Our starting design is a 64-residue minibinder, modelled with its second helix lying across an archaeal cyclophilin TM1367-like domain-containing protein. The target sequence may be just one domain of that protein.

Target: MGNRISFLIGNIEFEAELNDSDTANAVWLAAPFTSYTNIWGGEIYFEIPVKTRLENGRRIMTPGEIAYWPEGQALCIFFGPTPVGKGDKPVAISDVTPIGKVDGPIEILESVGDRTKVTVRIA

Starting design: QTLRELNDEADRLTAEYAELVGRDRELARAFARAMRVYAYSDDVDEFEEAYRAFKDLVERRLAQ

Folding the sequences together gives this model.
Amino acid sequence: MGNRISFLIGNIEFEAELNDSDTANAVWLAAPFTSYTNIWGGEIYFEIPVKTRLENGRRIMTPGEIAYWPEGQALCIFFGPTPVGKGDKPVAISDVTPIGKVDGPIEILESVGDRTKVTVRIA
Amino acid sequence: QTLRELNDEADRLTAEYAELVGRDRELARAFARAMRVYAYSDDVDEFEEAYRAFKDLVERRLAQ
């Protein structure tokens, strides 16, 4: 069982299981922290206090995946197609480091707003 | 222009030139900086300034 973190965004709360990447560990160690959301189609992203280099980079994601975007110094949560994708899968704008997956149903993520405070904590 | 209208314009520009933004680190960082301003600032002029910087950089890359 990997490290777990929780997200609170408005009245929406969910957890994620982190993988064993260096970036995932850095995020777990940085918690708790707060930020403010951006929405980009089926992607929620927000700046985090973690700066790491790309690790196992890819752009094509699956719904529920969580990744780190070095160019934005941001944590990204994918739940559906993004503006740059051409199919049903979420596609990041550039390579991201996969760091984990949301635990449980992802449809709640469709209700997450932009410009909304997000709190990240160790679960 | 409203904050949301400017953000919608930024999203369209990024989608239109996604491959360029994705492979050009300076463009990606300029986009990310504009989006950070959007996320926590109510100042339309501040966001417009950050977005204009991103847009100008896209235009310069296209002219090269």

In helix 2, the binder's R25 and R36 form salt bridges with the target's E71 and E47, while its F31 and A32 rest against the target's W69. At the helix's end and in the following loop, binder Y38, S41 and D42 hold target R115. Helix 1 adds a salt bridge from binder R4 to target D114.

All structures and binding outcomes here are computed, and none has been measured. Each round mutates the binder and compares the result with the best design so far, which I call the template.

Round 1 changes A to L at position 28, where the helix 2 alanine sits against target E71. Does this help, hurt or leave binding alone?

Prediction: It hurts badly. The variant has no reliable placement on the target, so there are no contacts to read. With its current neighbours, the larger side chain may not settle in.

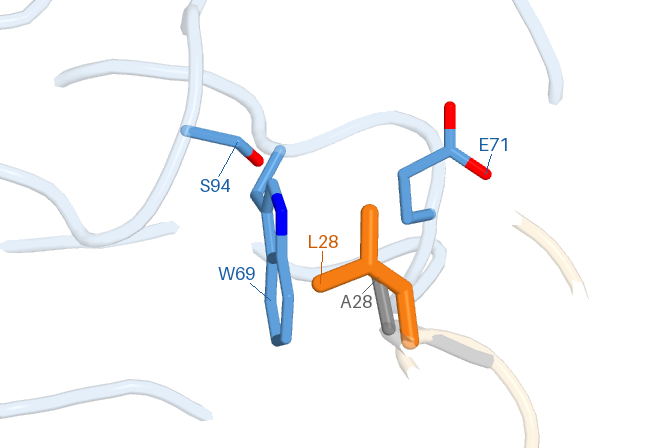
A to L at position 28, overlaid on the template's pose near W69, E71 and S94, with the old side chain gray, the new one orange and target residues blue. In every panel, a dashed line is a polar contact in that particular model; the text counts only contacts that most of the models share.

Round 2 changes R to D at position 29 and A to M at position 39. These helix 2 residues contact target E71 and Y36, respectively. Is the variant at least as good as the template?

Prediction: No, it falls far short, and its binding mode is uncertain. Aspartate could repel E71 and methionine could crowd Y36, but the pair cannot tell us which matters.

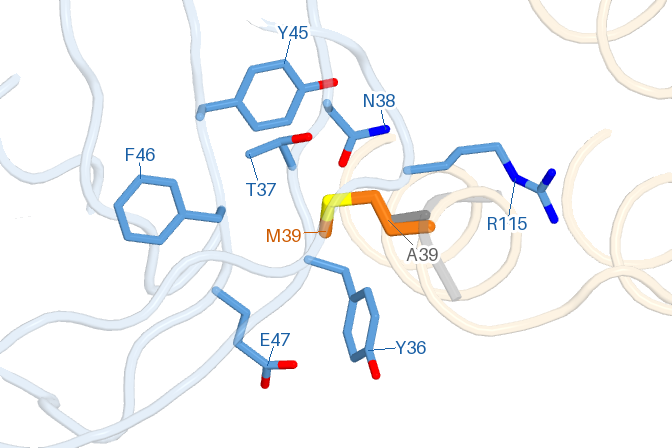
A to M at position 39, overlaid on the template's pose near target Y36, N38 and Y45.

Round 3 changes R to I at position 36 and Y to P at position 40. The arginine pairs with target E47 and hydrogen-bonds to the G72 backbone, while the tyrosine leans on target Y36. True or false: binding gets weaker?

Prediction: True, much weaker, with no dependable pose. Isoleucine cannot make arginine's polar bonds, and proline may distort the end of helix 2.

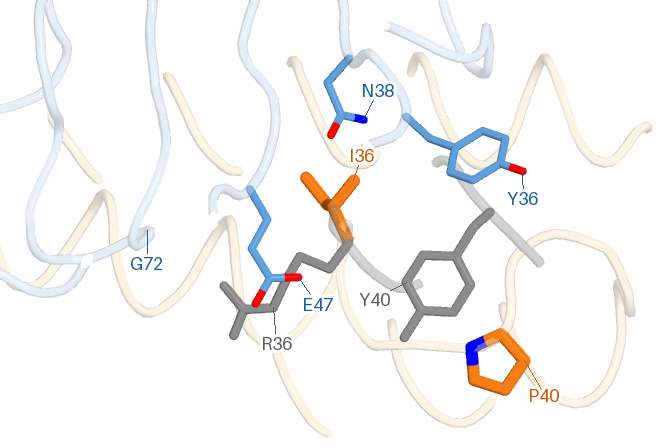
R to I at position 36 and Y to P at position 40, overlaid on the template's pose near target Y36, E47 and G72.

Round 4 changes A to Q at position 15 and F to L at position 31. The alanine, in helix 1, grazes target P83, and the phenylalanine rests on W69. Gain, loss or wash?

Prediction: A large loss, leaving the binder's position unresolved. Glutamine may be too polar beside P83, or leucine may cover W69 less well than a ring does.

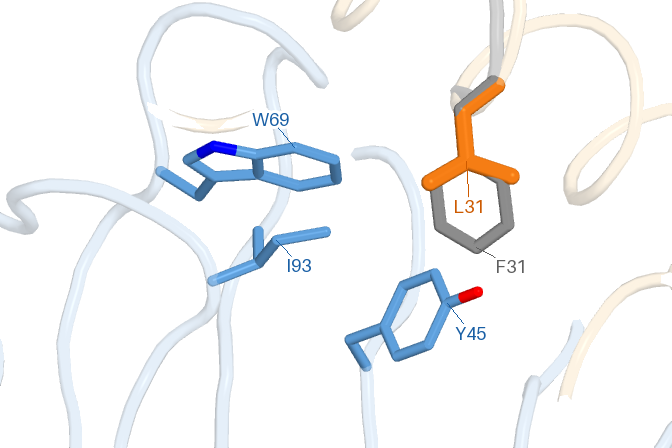
F to L at position 31, overlaid on the template's pose near target Y45, W69 and I93.

Round 5 changes A to P at position 32 and R to Q at position 36. The alanine lies against target W69, and the arginine bonds to E47 and G72. What is this likely to do to binding?

Prediction: Likely diminish it sharply. No convincing complex emerges. Proline in mid-helix breaks backbone hydrogen bonding, making it a natural suspect, though glutamine also gives up the salt bridge.

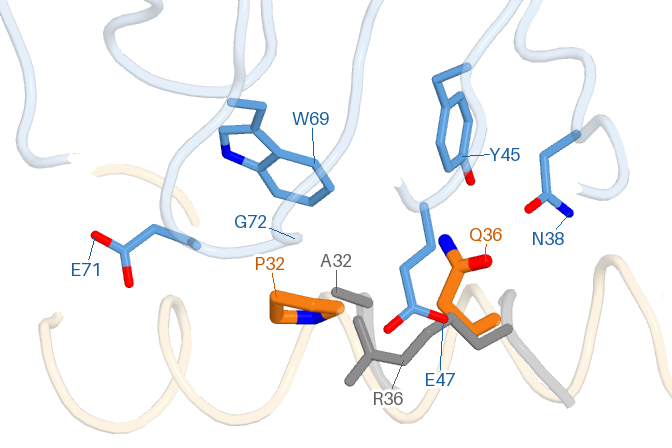
A to P at position 32 and R to Q at position 36, overlaid on the template's pose near target E47, W69 and G72.

Round 6 changes A to Y at position 39 and S to T at position 41. The alanine touches target Y36, and the loop serine makes a backbone hydrogen bond with R115. Helpful, harmful or neutral?

Prediction: Very harmful, and the docking is unreliable. Tyrosine may need more room than alanine leaves, and threonine's branch could disturb the loop.

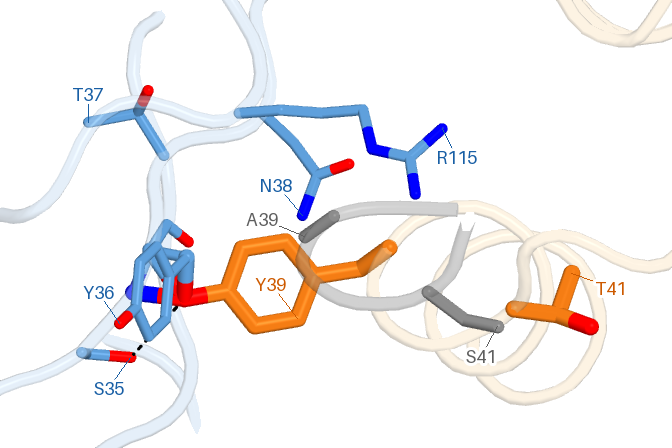
A to Y at position 39 and S to T at position 41, near target Y36, N38 and R115.

Round 7 again changes A to Y at position 39, beside target Y36, now with D to Q at position 42, whose aspartate forms a salt bridge with R115. Does this version clear the template's bar?

Prediction: No, it misses widely, again without a trustworthy pose. The shared tyrosine looks more suspect, but losing the charge opposite R115 could be costly in itself.

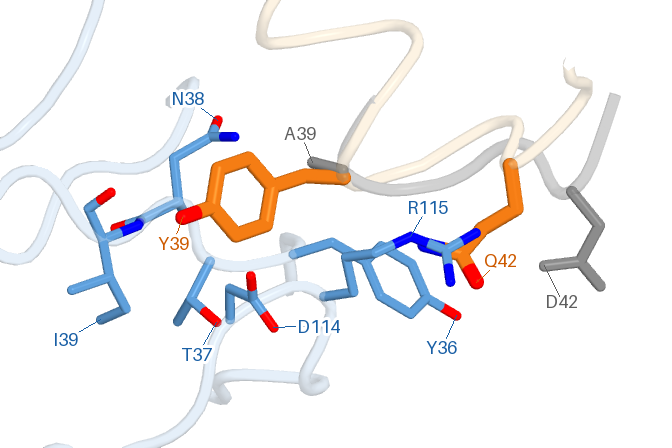
A to Y at position 39 and D to Q at position 42, overlaid on the template's pose near target Y36, N38 and R115.

Round 8 changes A to V at position 15, where the alanine only brushes target P83. True or false: the binder no longer binds as well?

Prediction: False; it binds better. Valine now sits firmly against P83, and its extra methyl groups probably fill a small gap beside the nonpolar proline ring. This variant becomes the template.

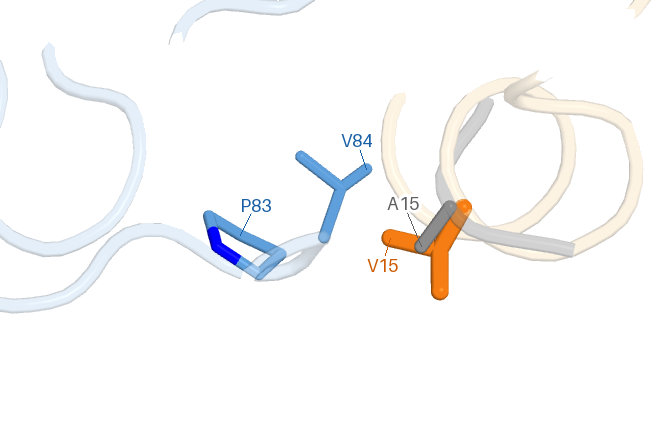
A to V at position 15, near target P83 and V84.

Round 9 changes A to V at position 28, the alanine next to target E71. Quick check: gain, loss or wash?

Prediction: A loss, so the template stays. Valine reaches target W69 and S94 as well as E71. Binder R29 gains a salt bridge to E71, and binder F31 meets target I93. These added contacts don't explain the drop, though valine's branching close to the backbone may suit this helix poorly.

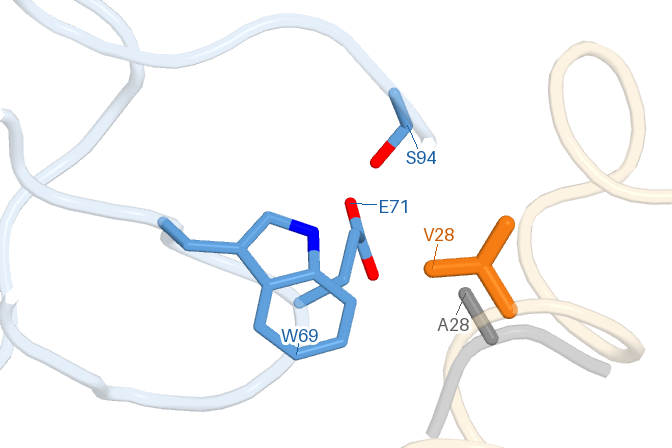
A to V at position 28, near target W69, E71 and S94.

Round 10 changes A to L at position 28 and F to W at position 31. In the current template, the alanine contacts target E71 and the phenylalanine only skims Y45 and W69. What should happen to binding?

Prediction: It likely improves, and both mutations are carried forward. Leucine nestles against target W69, E71, I93 and S94, while tryptophan meets W40, W69 and I93. Binder V21 loses its contact with I93.

The larger side chains plausibly cover this hydrophobic patch together. Leucine alone fares badly in round 1, so its value seems to depend on context, whether that is the binder's W31, its V15 or both.

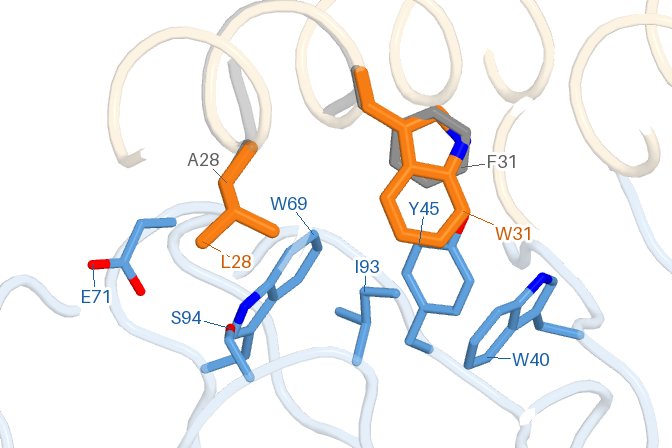
A to L at position 28 and F to W at position 31, near target W40, W69, I93 and S94.

Round 11 changes L to Y at position 3 and L to F at position 28. The first leucine, in helix 1, lightly touches target R115, and the second sits among W69, E71, I93 and S94. Does that help, hurt or do neither?

Prediction: It hurts greatly, and the binder finds no clear seat. Phenylalanine may overfill the leucine's space, although the tyrosine could also be responsible.

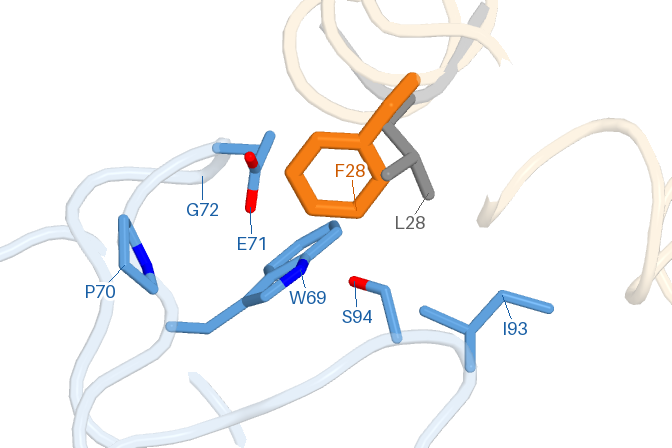
L to F at position 28, overlaid on the template's pose near target W69, E71, I93 and S94.

Round 12 changes S to I at position 41, the loop residue with a backbone hydrogen bond to target R115. Can the variant match the template?

Prediction: No, it falls well short. Isoleucine makes only glancing contact with R115, and the hydrogen bond is gone. Farther away, binder R29 leaves target E71 and binder R36 loses its bond to G72. A branched side chain may reshape the loop enough to shift helix 2, which would also fit the threonine in round 6.

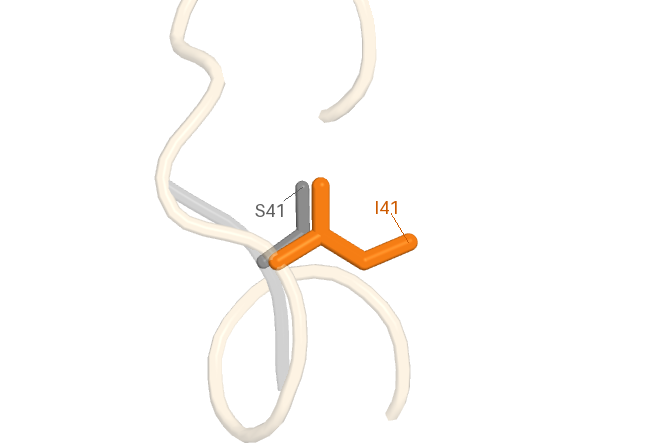
S to I at position 41, with no target residue close enough to be drawn.

Round 13 changes D to N at position 11 and T to F at position 14. Both helix 1 residues graze target W40, and the threonine also brushes I93. True or false: this weakens binding?

Prediction: False; it binds better, and this becomes the template. Phenylalanine presses against W40 and I93, while asparagine stays at the fringe of W40. Binder M35 gains packing with target N38, but binder W31 loses its close contacts with W40, W69 and I93. The new ring seems to take over part of that patch, though removing the aspartate's charge may contribute too.

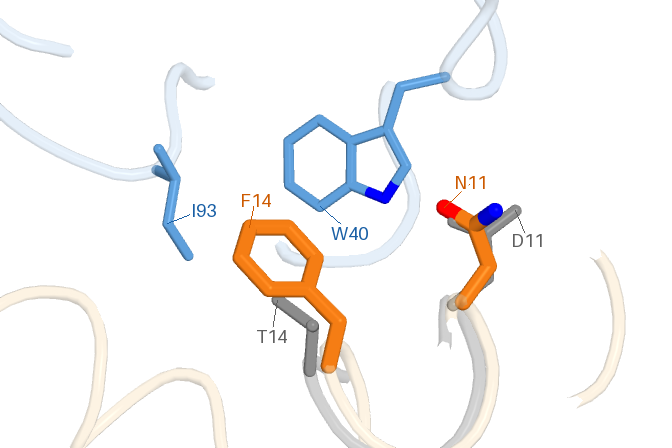
D to N at position 11 and T to F at position 14, near target W40 and I93.

Round 14 changes L to A at position 28 and A to Q at position 39. The leucine spans target W69, E71, I93 and S94, and the alanine rests on Y36. Is it a gain, a loss or a wash?

Prediction: A heavy loss. Alanine keeps only E71. Glutamine contacts target Y36 and N38 and hydrogen-bonds to the Y36 backbone, but binder A32 loses W69, and binder M35 loses both Y45 and its backbone bond to N38. The new bond apparently cannot make up for a loosened helix 2.

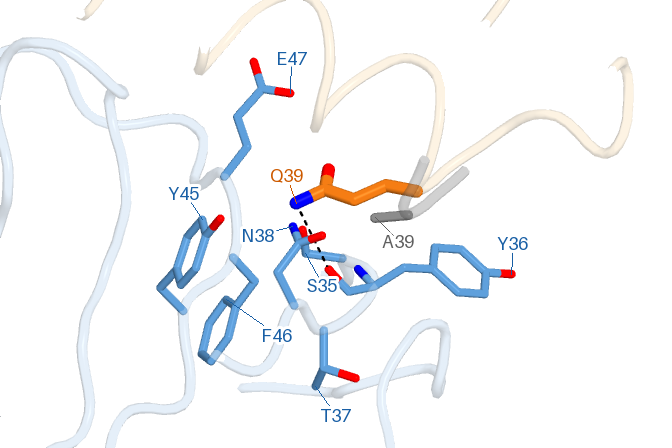
A to Q at position 39, near target Y36, N38 and Y45.

Round 15 changes R to Y at both positions 29 and 36. Binder R29 lies against target E71, while R36 contacts E47 and hydrogen-bonds to the G72 backbone. What is the likely effect?

Prediction: Likely little or none, so the template is kept. The tyrosines preserve those contacts, and the one at position 36 adds packing with target Y45 and G72. Binder L28 slips off target S94, and binder M35 loses packing with N38. Reach and hydrogen bonding may matter more here than positive charge.

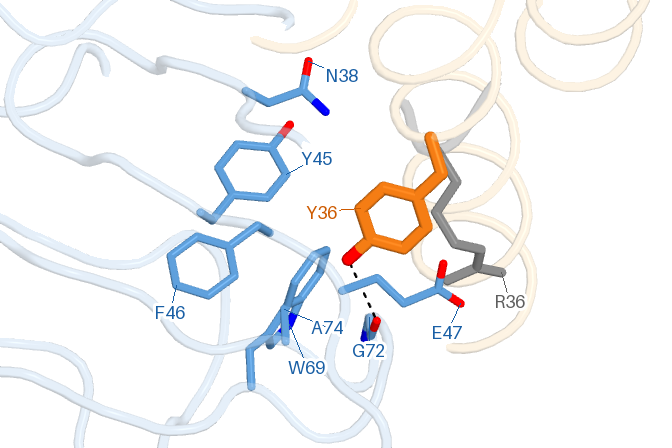
R to Y at position 36, near target Y45, E47 and G72.

Round 16 changes A to Y at position 32, against target W69, and R to N at position 36, against E47 and G72. How would you rate the pair: helpful, harmful or neutral?

Prediction: Strongly harmful. Tyrosine contacts and hydrogen-bonds to E47 and G72 instead of resting on W69, while asparagine only just reaches N38 and E47. Again, binder L28 loses S94 and binder M35 loses packing with N38. Asparagine is probably too short, and the tyrosine may be a poor substitute for alanine's snug fit.

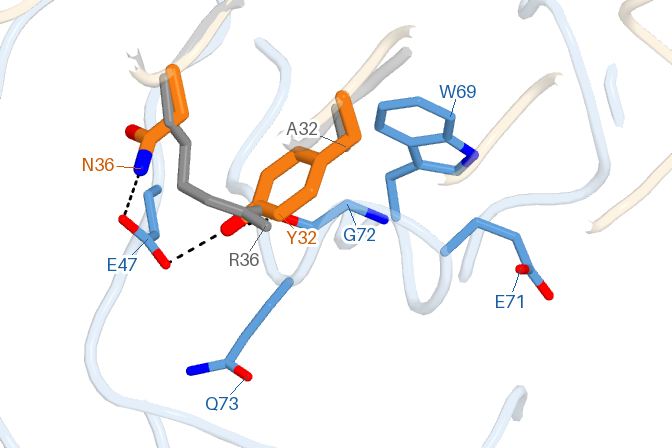
A to Y at position 32 and R to N at position 36, near target E47, W69 and G72.

Round 17 changes L to D at position 28, amid target W69, E71, I93 and S94. Does the variant keep up with the template?

Prediction: No, it trails far behind, with no credible binding mode. In the template's pose, aspartate would put a negative charge against hydrophobic side chains and beside the acidic E71, a likely double penalty.

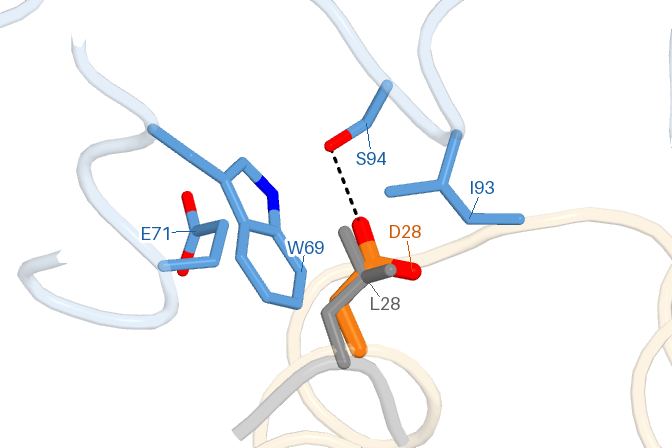
L to D at position 28, near target W69, E71, I93 and S94.

Round 18 changes Y to L at position 38 and A to G at position 39. The tyrosine lies against target D114 and R115, hydrogen-bonding to D114 and, through backbone, to R115. The alanine touches target Y36. True or false: binding suffers?

Prediction: True, severely, and the pose is uncertain. Leucine lacks tyrosine's ring and hydroxyl, while glycine removes a methyl group and may loosen the helix.

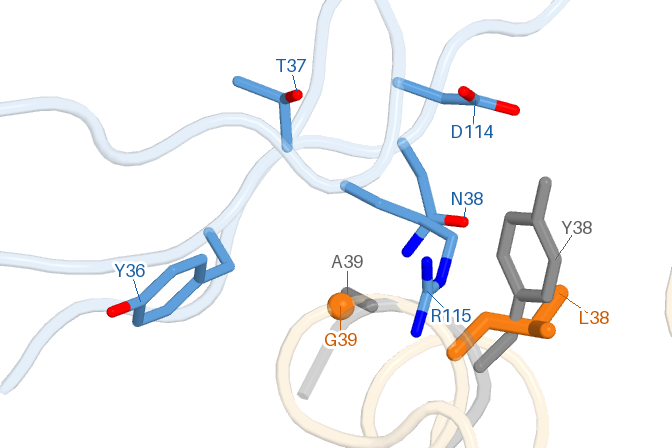
Y to L at position 38 and A to G at position 39, overlaid on the template's pose near target Y36, D114 and R115.

Round 19 changes Y to D at position 38 and D to E at position 42. The tyrosine holds target D114 and R115, and the aspartate pairs with R115. Gain, loss or wash?

Prediction: A large loss, without a reliable complex. Glutamate keeps the charge at position 42, so the likelier cause is replacing the tyrosine with an acid that could repel D114, though neither change is tested alone.

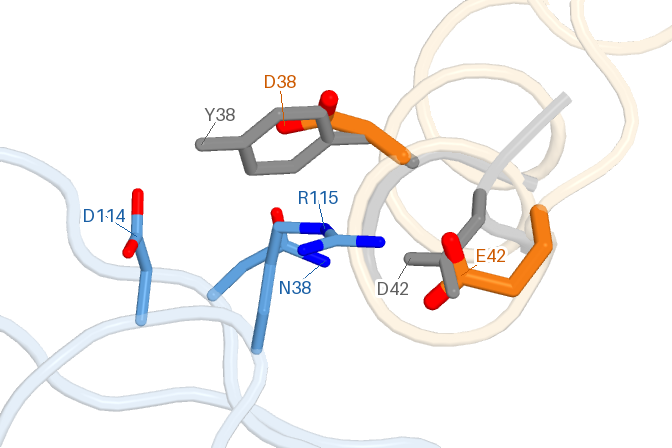
Y to D at position 38 and D to E at position 42, overlaid on the template's pose near target N38, D114 and R115.

The best design overall is the template from round 13, carrying N11, F14, V15, L28 and W31. It is predicted to bind far better than the start, and its modelled interface is confident.

Final design: QTLRELNDEANRLFVEYAELVGRDRELLRAWARAMRVYAYSDDVDEFEEAYRAFKDLVERRLAQ

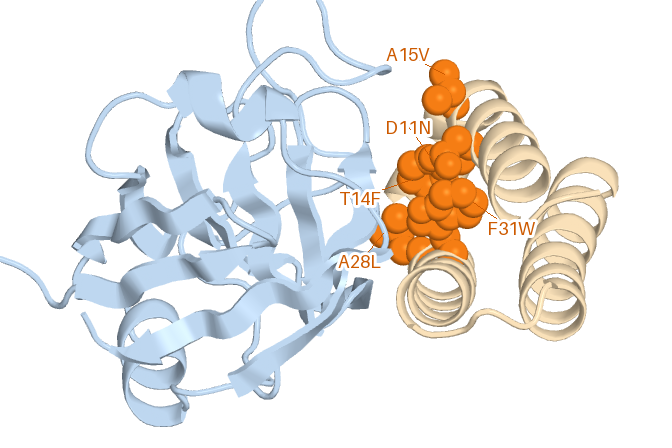
The final complex, with the target pale blue, the binder pale orange and side chains that differ from the start as orange spheres.

For this target, the predictions favor well-fitted hydrophobic side chains: valine at binder position 15 against target P83, phenylalanine at 14 against W40 and I93, and leucine at 28 between W69, E71, I93 and S94. The phenylalanine arrives together with binder N11 and the leucine with W31, so keep those partners.

Along helix 2, they favor alanine at 32 and 39, against target W69 and Y36, although both are only ever changed alongside another position. Position 36 seems to need a long hydrogen-bond donor, arginine or tyrosine, that reaches target E47 and G72. The final model also relies on binder Y38, S41 and D42 around target R115. It retains the salt bridges from binder R4 and R25 to target D114 and E71, and binder M35 against target N38 and Y45, none of these three positions having been varied.

The predictions argue against an acid at position 28 and a bulky branched residue at 41 and, more tentatively, against proline in helix 2 or losing the tyrosine at 38. Extra contacts alone do not guarantee better predicted binding, so judge each side chain together with its neighbours.